# Reading an antibody interface with a CPCC family cysteine-rich protein

The target, a CPCC family cysteine-rich protein from Pseudomonadota: MTAIDLNPTLMPCPCCGRRTITELGSYEICPVCRWEDDPVQSEDPDFSGGANELSLHLARIRWGSNSPGEA

The starting antibody Fv: VH: QVQLVQSGAEVKKPGASVKVSCKAFGYTFTHYIIHWVRQAPGQGLEWVGWINPSLGLTNYAQKFQGRVTMTRDTSISTAYMELSRLRSDDTAVYYCARERGPNSRIDIWGQGTMVTVSS VL: DIQMTQSPSSVSASVGDRVTIACRASESIYSLLNWYQQRPGKAPQLLIYAASNLESGVPSRFSGSGSGTDFTLTINSLQPEDFATYYCQQIRGLTFTFGGGTKLEIK

The predicted pose of the binder on its target:
């Protein structure tokens, strides 16, 4: 049985990129990486101390993911 | 009130398997990653792997790949680590530990389970 | 895998002394490093997360610094309860590595 953790209507988690988020910016916790989707931290990836203690930039490095839109 | 309670000590022969349990209390089990870390007598800490209880996703240290299986039962808030084809150098205290959020800090540890592998 | 080298492996010190413990990563881990204290017979306890942030309830005599590949834990004015083993842990990526530990013994 293949686990389906992607849904075409789900949005990519800002931290890990998996499609797990129903509405961006709503403080939903990604079930994969546990990132809480804080819109302030998404807007400013270097901001620490929001809903997540690590900044989005550091959280992405921890998970080995790249920022969406970066080459 | 938040705690992790592990199963009791085990004595095993080489070639056998062991399964250690880790029951979570006082928090939402599926919201946190559970790590397994071992410590051989007189030695340092060695990371074995983690399980994400929400989806059952796992990641194992390369040294244990093929011998370790981490599972969970969300209905009883319990994580498990099974290590197979035991050898004497697997003798260690095995800890489960909770990872707090995406900070990747381990903030709560179980009491440890001594696993002794001897002929 | 990222290798973590911790030094010294042991140190002898007196109550009131200042001690520093070093940890070096084989490649940059940014600030993704934690420090733990382990007293004999006990599970490890978190002291510092993300290189420099003190965990709640940890005395202010503990501090951490560094980024990239070189990190230090400093204990000012050692207390009797500080004689323990200290471990660093890198947290970059999906696998994790502990340093070899530093045993702090009473002189």
């Amino acid at each position: 049985m293949t686990a389906i953790d992607l849904n075409p209507t789900l949005m990519p988690c800002p931290c890990c990129g998996r499609r797990t988020i129903t509405e961006l910016g709503s403080y939903e916790i990604c079930p994969v990486c546990r990132w809480e989707d804080d819109p302030v931290q998404s807007e400013d990836p270097d901001f620490s101390g929001g809903a997540n203690e690590l900044s989005l930039h550091l959280a992405r490095i921890r998970w080995g993911s790249n920022s969406p839109g970066e080459a | 009130q938040v705690q992790l309670v592990q199963s009791g000590a085990e004595v095993k022969k080489p070639g056998a398997s062991v399964k250690v349990s880790c029951k979570a209390f006082g928090y939402t089990f599926t919201h946190y990653i559970i790590h397994w870390v071992r410590q051989a007598p007189g030695q340092g800490l060695e990371w074995v792997g983690w399980i994400n209880p929400s989806l059952g996703l796992t990641n194992y240290a390369q040294k244990f790949q093929g011998r370790v299986t981490m599972t969970r039962d969300t209905s009883i808030s319990t994580a498990y680590m099974e290590l197979s084809r035991l050898r004497s150098d697997d003798t260690a205290v095995y800890y489960c530990a909770r990872e707090r959020g995406p900070n990747s800090r381990i903030d709560i540890w179980g009491q440890g389970t001594m696993v002794t592998v001897s002929s | 895998d990222i290798q973590m080298t911790q030094s010294p492996s042991s140190v002898s010190a007196s109550v009131g002394d200042r001690v520093t413990i070093a940890c070096r990563a084989s490649e940059s881990i940014y600030s993704l490093l934690n420090w733990y204290q382990q007293r004999p017979g006990k599970a490890p306890q978190l002291l510092i997360y993300a290189a420099s942030n003190l965990e709640s309830g940890v005395p202010s005599r503990f501090s951490g610094s560094g980024s990239g590949t070189d990190f230090t834990l400093t204990i000012n004015s050692l207390q009797p309860e500080d004689f323990a083993t200290y471990y660093c842990q890198q947290i970059r990526g999906l696998t994790f590595t502990f340093g070899g530990g530093t045993k702090l013994e009473i002189k």

The site combined a target helix (L58, I61, R62, W63), a strand (R34, W35) and loops (P31, V32, E53, L54). VL lay mainly against the helix, while VH CDR-H1 and CDR-H2 covered target P31 to R34. In CDR-H3, VH E99 and R105 formed salt bridges with target R62 and E53, respectively.

Numbering runs sequentially along each chain, without an antibody scheme. Each variant was built on and compared with the best design so far, called the template. All structures and binding outcomes here were computed, not measured.

## Variant 1

Computed against the template, VH N103→Y + VL Y30→V was strongly negative for binding. VH N103 had hydrogen-bonded to target E53 and the L54 backbone, and VL Y30 had rested against target I61. The variant could not be placed reliably, leaving its contacts unknown. Tyrosine may have been too bulky for the loop, or valine too short to reach the helix.

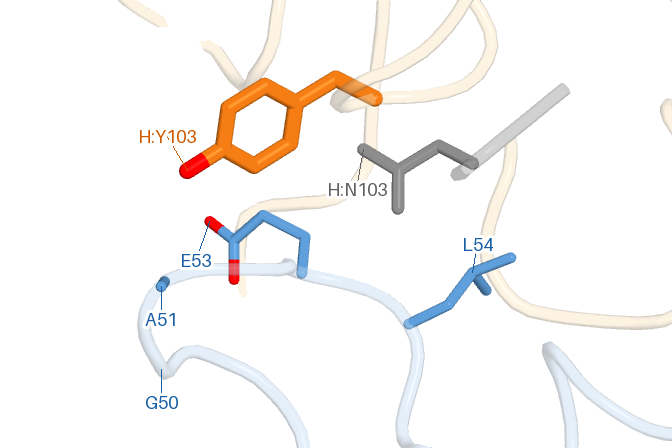
VH N103→Y near target G50, A51, E53 and L54, with the old side chain gray, the new one orange and target residues blue. Dashes in these pictures mark polar contacts in a single prediction; the text goes by what most predictions agree on, which may be fewer bonds.

## Variant 2

Versus the template, VH I33→L + VH P102→V + VL I91→G was predicted to bind better. VH P102 had touched target W35 and N52, whereas valine lay against C33, R34, W35 and A59. VH L33 kept the contact with target R34, and VL position 91 still only grazed target R62. VL G93 gained backbone hydrogen bonds to target I61 and R62, though VH S104 lost its bond to R62.

Removing proline and adding glycine may have let the loops settle more closely. All three edits entered the template.

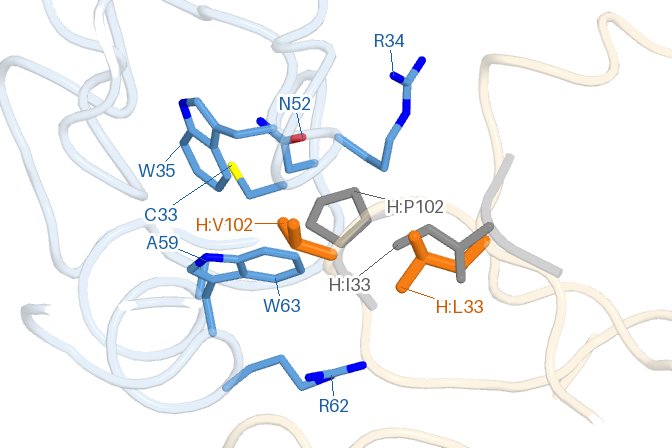
VH P102→V + VH I33→L among target C33, R34, W35, N52 and A59.

## Variant 3

Introducing VH G101→W + VH N103→K gave a decline in predicted binding. Where glycine had skimmed target R34, tryptophan pressed against C33, R34 and W63. Lysine bonded to the backbone of target A51 instead of L54. However, VH V102 lost contact with target R34, and VL G93 lost a hydrogen bond to target R62. The larger side chains may have made their contacts at their neighbours' expense.

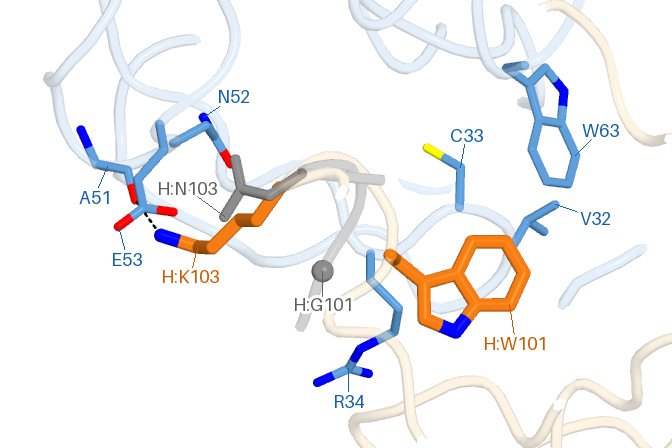
VH G101→W + VH N103→K with target C33, R34, A51, E53 and W63.

## Variant 4

The VH N52→M + VL L32→I variant looked, in the prediction, like a far worse binder than the template. VH N52 had hydrogen-bonded to the backbone of target P31 and V32, while VL L32 had nestled against target L54, I61 and R62. No dependable pose emerged to show which edit mattered. Isoleucine branches closer to the backbone than leucine, so even this mild swap may have spoiled the fit.

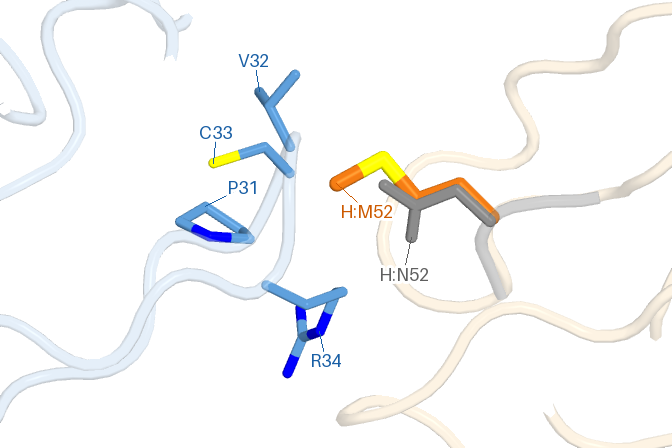
VH N52→M overlaid on the template's pose, beside target P31, V32, C33 and R34.

## Variant 5

The computed verdict on VH L55→F + VH S104→R was a large loss in affinity. VH L55 had occupied a hydrophobic patch of target I4, P31 and V32, and VH S104 had leaned on target R62. Without a trustworthy pose, the cause remained a guess: arginine could have repelled R62, and the rigid ring could have suited the patch poorly.

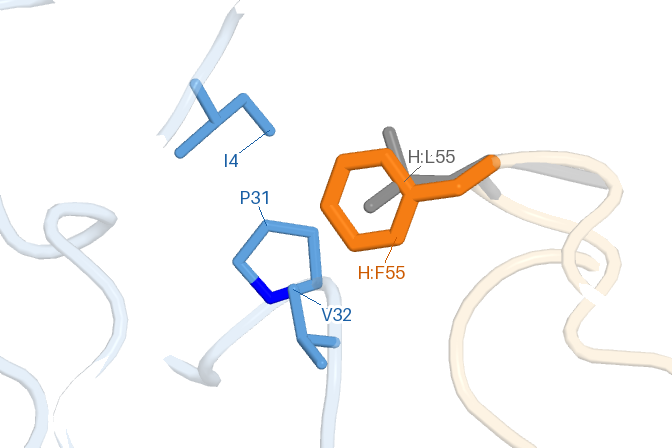
VH L55→F overlaid on the template's pose, beside target I4, P31 and V32.

## Variant 6

In the VH N52→Q + VL L32→D + VL L94→V variant, the binder's modelled hold was far weaker. The original residues had engaged the target's P31–V32 backbone, its L54, I61 and R62 surface, and W63, respectively. Their replacements could not be positioned with confidence. Burying aspartate against hydrophobic side chains is generally costly, and valine may have fallen short of W63.

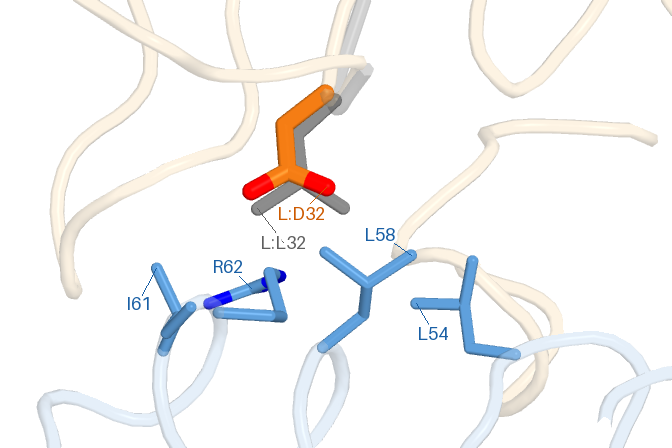
VL L32→D overlaid on the template's pose, with target L54, L58, I61 and R62.

## Variant 7

Computed against the template, VH S104→I + VL R92→V was positive for binding. Both positions kept their partners, target R62 and I61 respectively. VH V102 shifted from target R34 and W35 to R62 and W63. VL L94 gained a backbone hydrogen bond with target R62 as VL G93 lost one.

Hydrophobic side chains plausibly suited target I61 and the carbon stem of R62 better, and there was now less positive charge near that arginine. Both edits were carried forward.

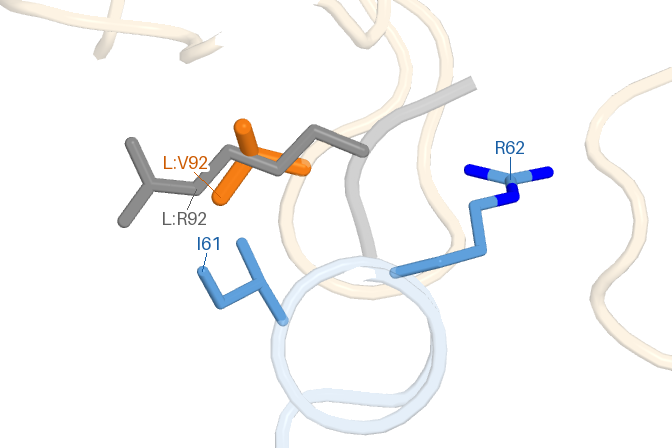
VL R92→V beside target I61 and R62.

## Variant 8

Versus the template, VH H31→S + VL G91→V + VL V92→L was predicted to bind far worse. Serine largely gave up histidine's contact with target R34. VL V91 preserved the backbone hydrogen bond to target R62, but VL L92 only brushed target I61, where valine had fitted closely. VL L32 also came away from target L58 and I61, suggesting that extra bulk in CDR-L3 loosened the packing along the helix.

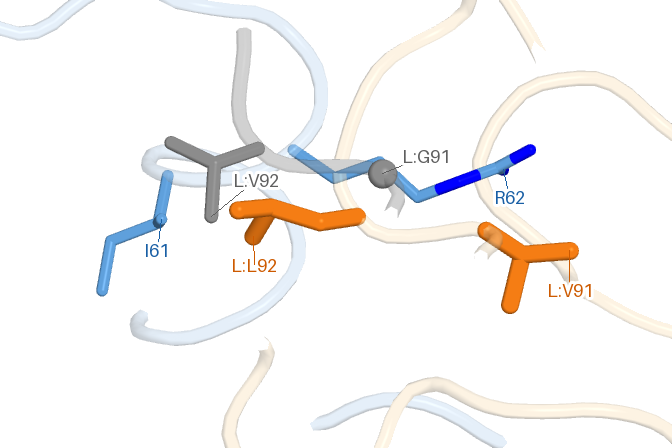
VL V92→L + VL G91→V next to target I61 and R62.

## Variant 9

Introducing VH L55→W + VL L94→V lowered predicted binding. Tryptophan kept target V32 and exchanged I4 for T20 and P31. VL L94 had covered target R62 and W63 and bonded to the R62 backbone, whereas valine scarcely reached W63. VL G91 also lost its hydrogen bond to target R62. Losses at the helix probably outweighed the new contacts.

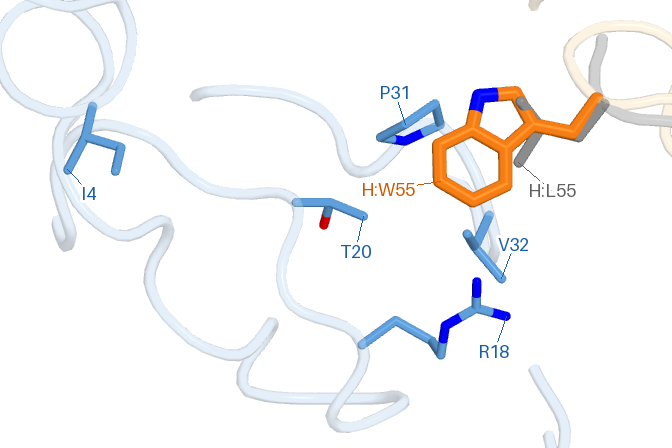
VH L55→W among target I4, R18, T20, P31 and V32.

## Variant 10

As modelled, VH T30→L + VH H31→R + VH I106→Q looked neither better nor worse than the template. VH position 30 remained at the fringe of target R34, and VH R31 touched it more lightly than histidine had. VH Q106 just reached target R62, where isoleucine had lacked a steady partner. These positions seemed peripheral, and the template stayed as it was.

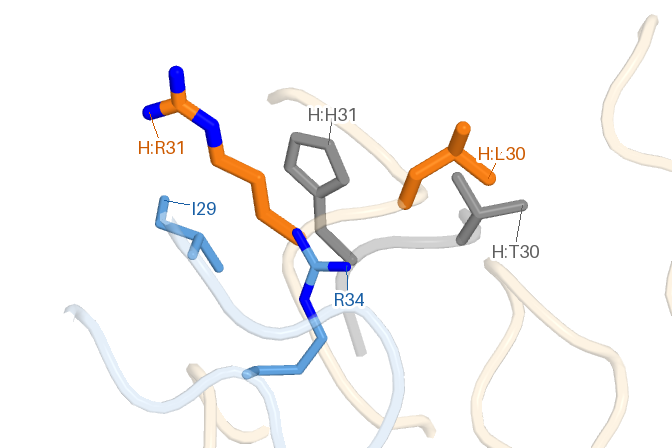
VH H31→R + VH T30→L near target I29 and R34.

## Variant 11

For VH N52→L + VL S31→G, the prediction was no real difference in affinity. Leucine gave up the hydrogen bonds to the target's P31–V32 backbone, while VH H31 gained one to target R34. VL position 31 stayed marginal to target L58. The edits were not kept.

The VH N52 bonds thus appeared dispensable or replaceable, which cast suspicion on the VL L32 edits in variants 4 and 6 without isolating them.

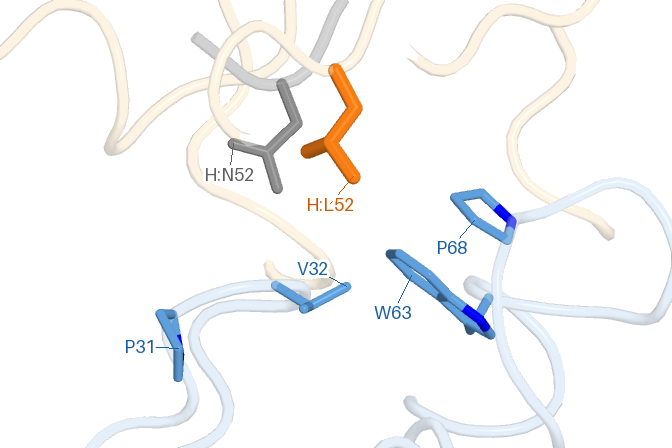
VH N52→L with target P31, V32, W63 and P68.

## Variant 12

With VH E99→H + VH I106→L + VL G93→A, the binder's predicted hold was far weaker. VH E99 had formed a salt bridge with target R62, VL G93 had bonded backbone to backbone with target I61 and R62, and VH I106 had made no lasting contact. No reliable complex was obtained. Histidine lacks glutamate's negative charge, and alanine's methyl group may have obstructed the close approach of the backbones.

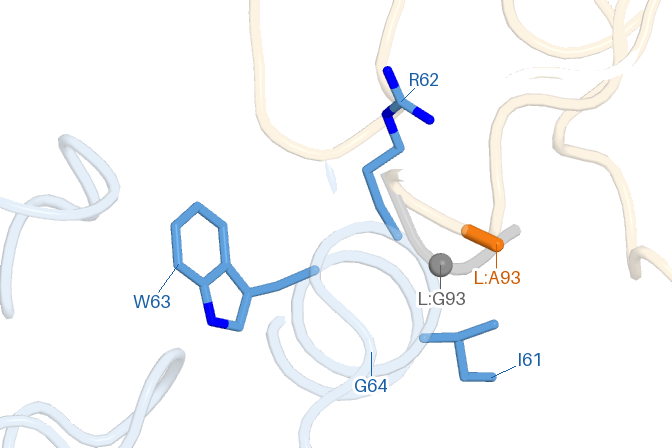
VL G93→A overlaid on the template's pose, beside target I61, R62, W63 and G64.

## Variant 13

Computed against the template, VH L57→Y + VH N103→W was negative for binding. Both old side chains had touched the target only lightly. Tyrosine now hydrogen-bonded to target T2, and tryptophan lay along target A51 to E53, bonding to N52. Yet VH V102 and VL L94 both lost their grip on target R62. Gains at the rim apparently did not repay disruption at the centre.

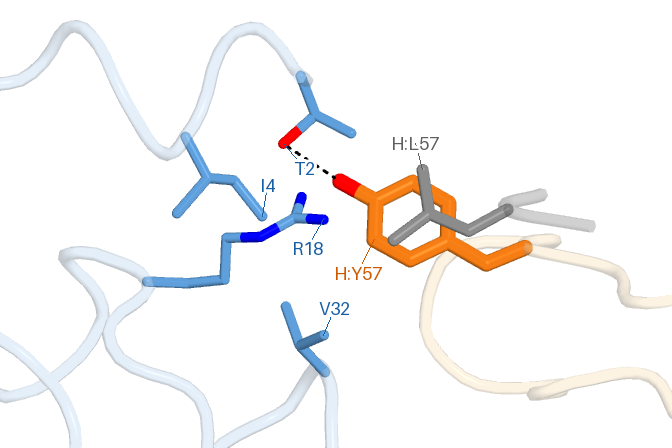
VH L57→Y near target T2, I4, R18 and V32.

## Variant 14

Versus the template, VL L94→M + VL F96→Q was predicted to bind better. Methionine retained leucine's packing against target R62 and W63, along with the backbone bond. Phenylalanine had merely grazed target R62, whereas glutamine hydrogen-bonded to it, although VL T95 lost its own bond there. An amide oxygen is a good acceptor for arginine and may have explained the gain, but neither edit was tested alone. Both joined the template.

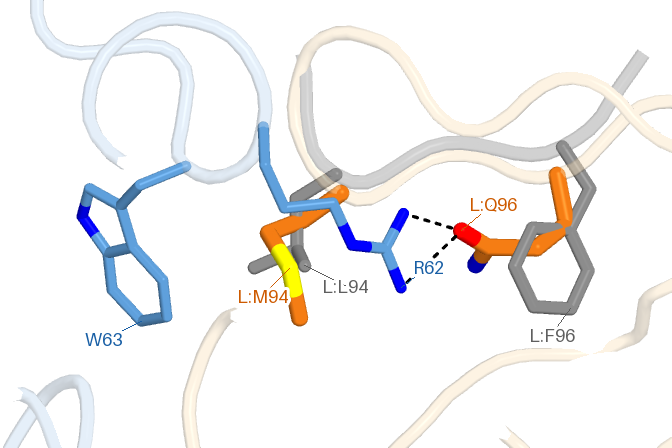
VL L94→M + VL F96→Q beside target R62 and W63.

## Variant 15

Introducing VH L57→Y + VH G101→L + VL G93→T brought a steep decline in predicted binding. Tyrosine traded target V32 for T2, and leucine reached target C33 and W63, where glycine had contributed little. Threonine lost the backbone bonds to target I61 and R62. VH W50 and V102 also parted from target W63, and VL L32 from target I61. Filling the space left by the glycines may have displaced the binder from the helix.

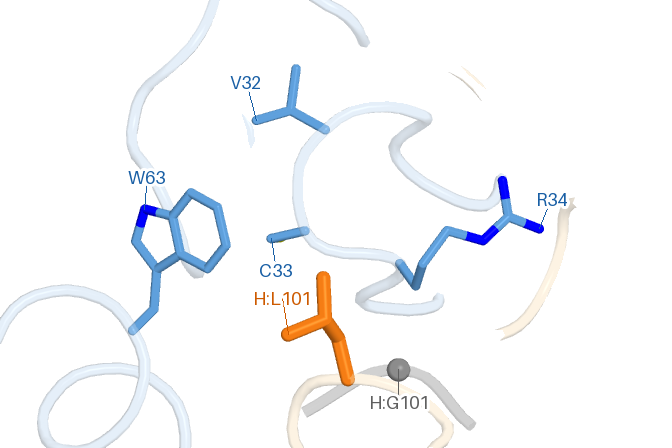
VH G101→L among target V32, C33, R34 and W63.

## The final design and what the target favors

Variant 14 was the best overall, predicted to bind far better than the start, with moderate confidence in its interface. It carried VH I33→L + P102→V + S104→I and VL I91→G + R92→V + L94→M + F96→Q.

Its sequence: VH: QVQLVQSGAEVKKPGASVKVSCKAFGYTFTHYLIHWVRQAPGQGLEWVGWINPSLGLTNYAQKFQGRVTMTRDTSISTAYMELSRLRSDDTAVYYCARERGVNIRIDIWGQGTMVTVSS VL: DIQMTQSPSSVSASVGDRVTIACRASESIYSLLNWYQQRPGKAPQLLIYAASNLESGVPSRFSGSGSGTDFTLTINSLQPEDFATYYCQQGVGMTQTFGGGTKLEIK

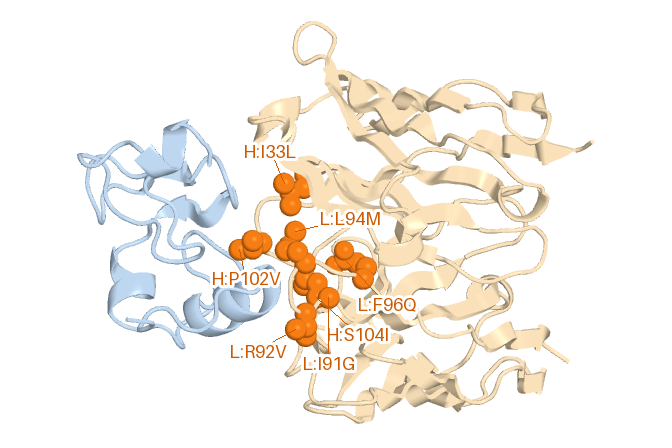
The final complex, with the target pale blue, the binder pale orange and side chains that differ from the start as orange spheres.

The predictions favored a binder organized around target R62 and its neighbours I61 and W63. That arginine was best served by an acid at VH 99, an amide at VL 96, hydrophobic packing from VH I104, and backbone hydrogen bonds from VL G91, G93 and M94. Target I61 suited VL Y30, L32 and V92. Target W63 suited VH W50, a compact hydrophobic residue at VH 102, and a side chain longer than valine at VL 94. On the flanks, VH L55 and L57 covered the target's P31–V32 loop, while polar VH N103 and basic R105 met target E53. VH 30, 31, 52 and 106 and VL 31 tolerated some change.

The predictions disfavored variants that replaced glycine at VH 101, VL 91 or VL 93, enlarged VH 55, 57 or 103, altered VL Y30 or L32, removed the VH 99 acid, or put arginine at VH 104. Because edits always came in groups, these preferences remained inferences. Overall, the models favored preserving a close fit on the helix over adding contacts around it.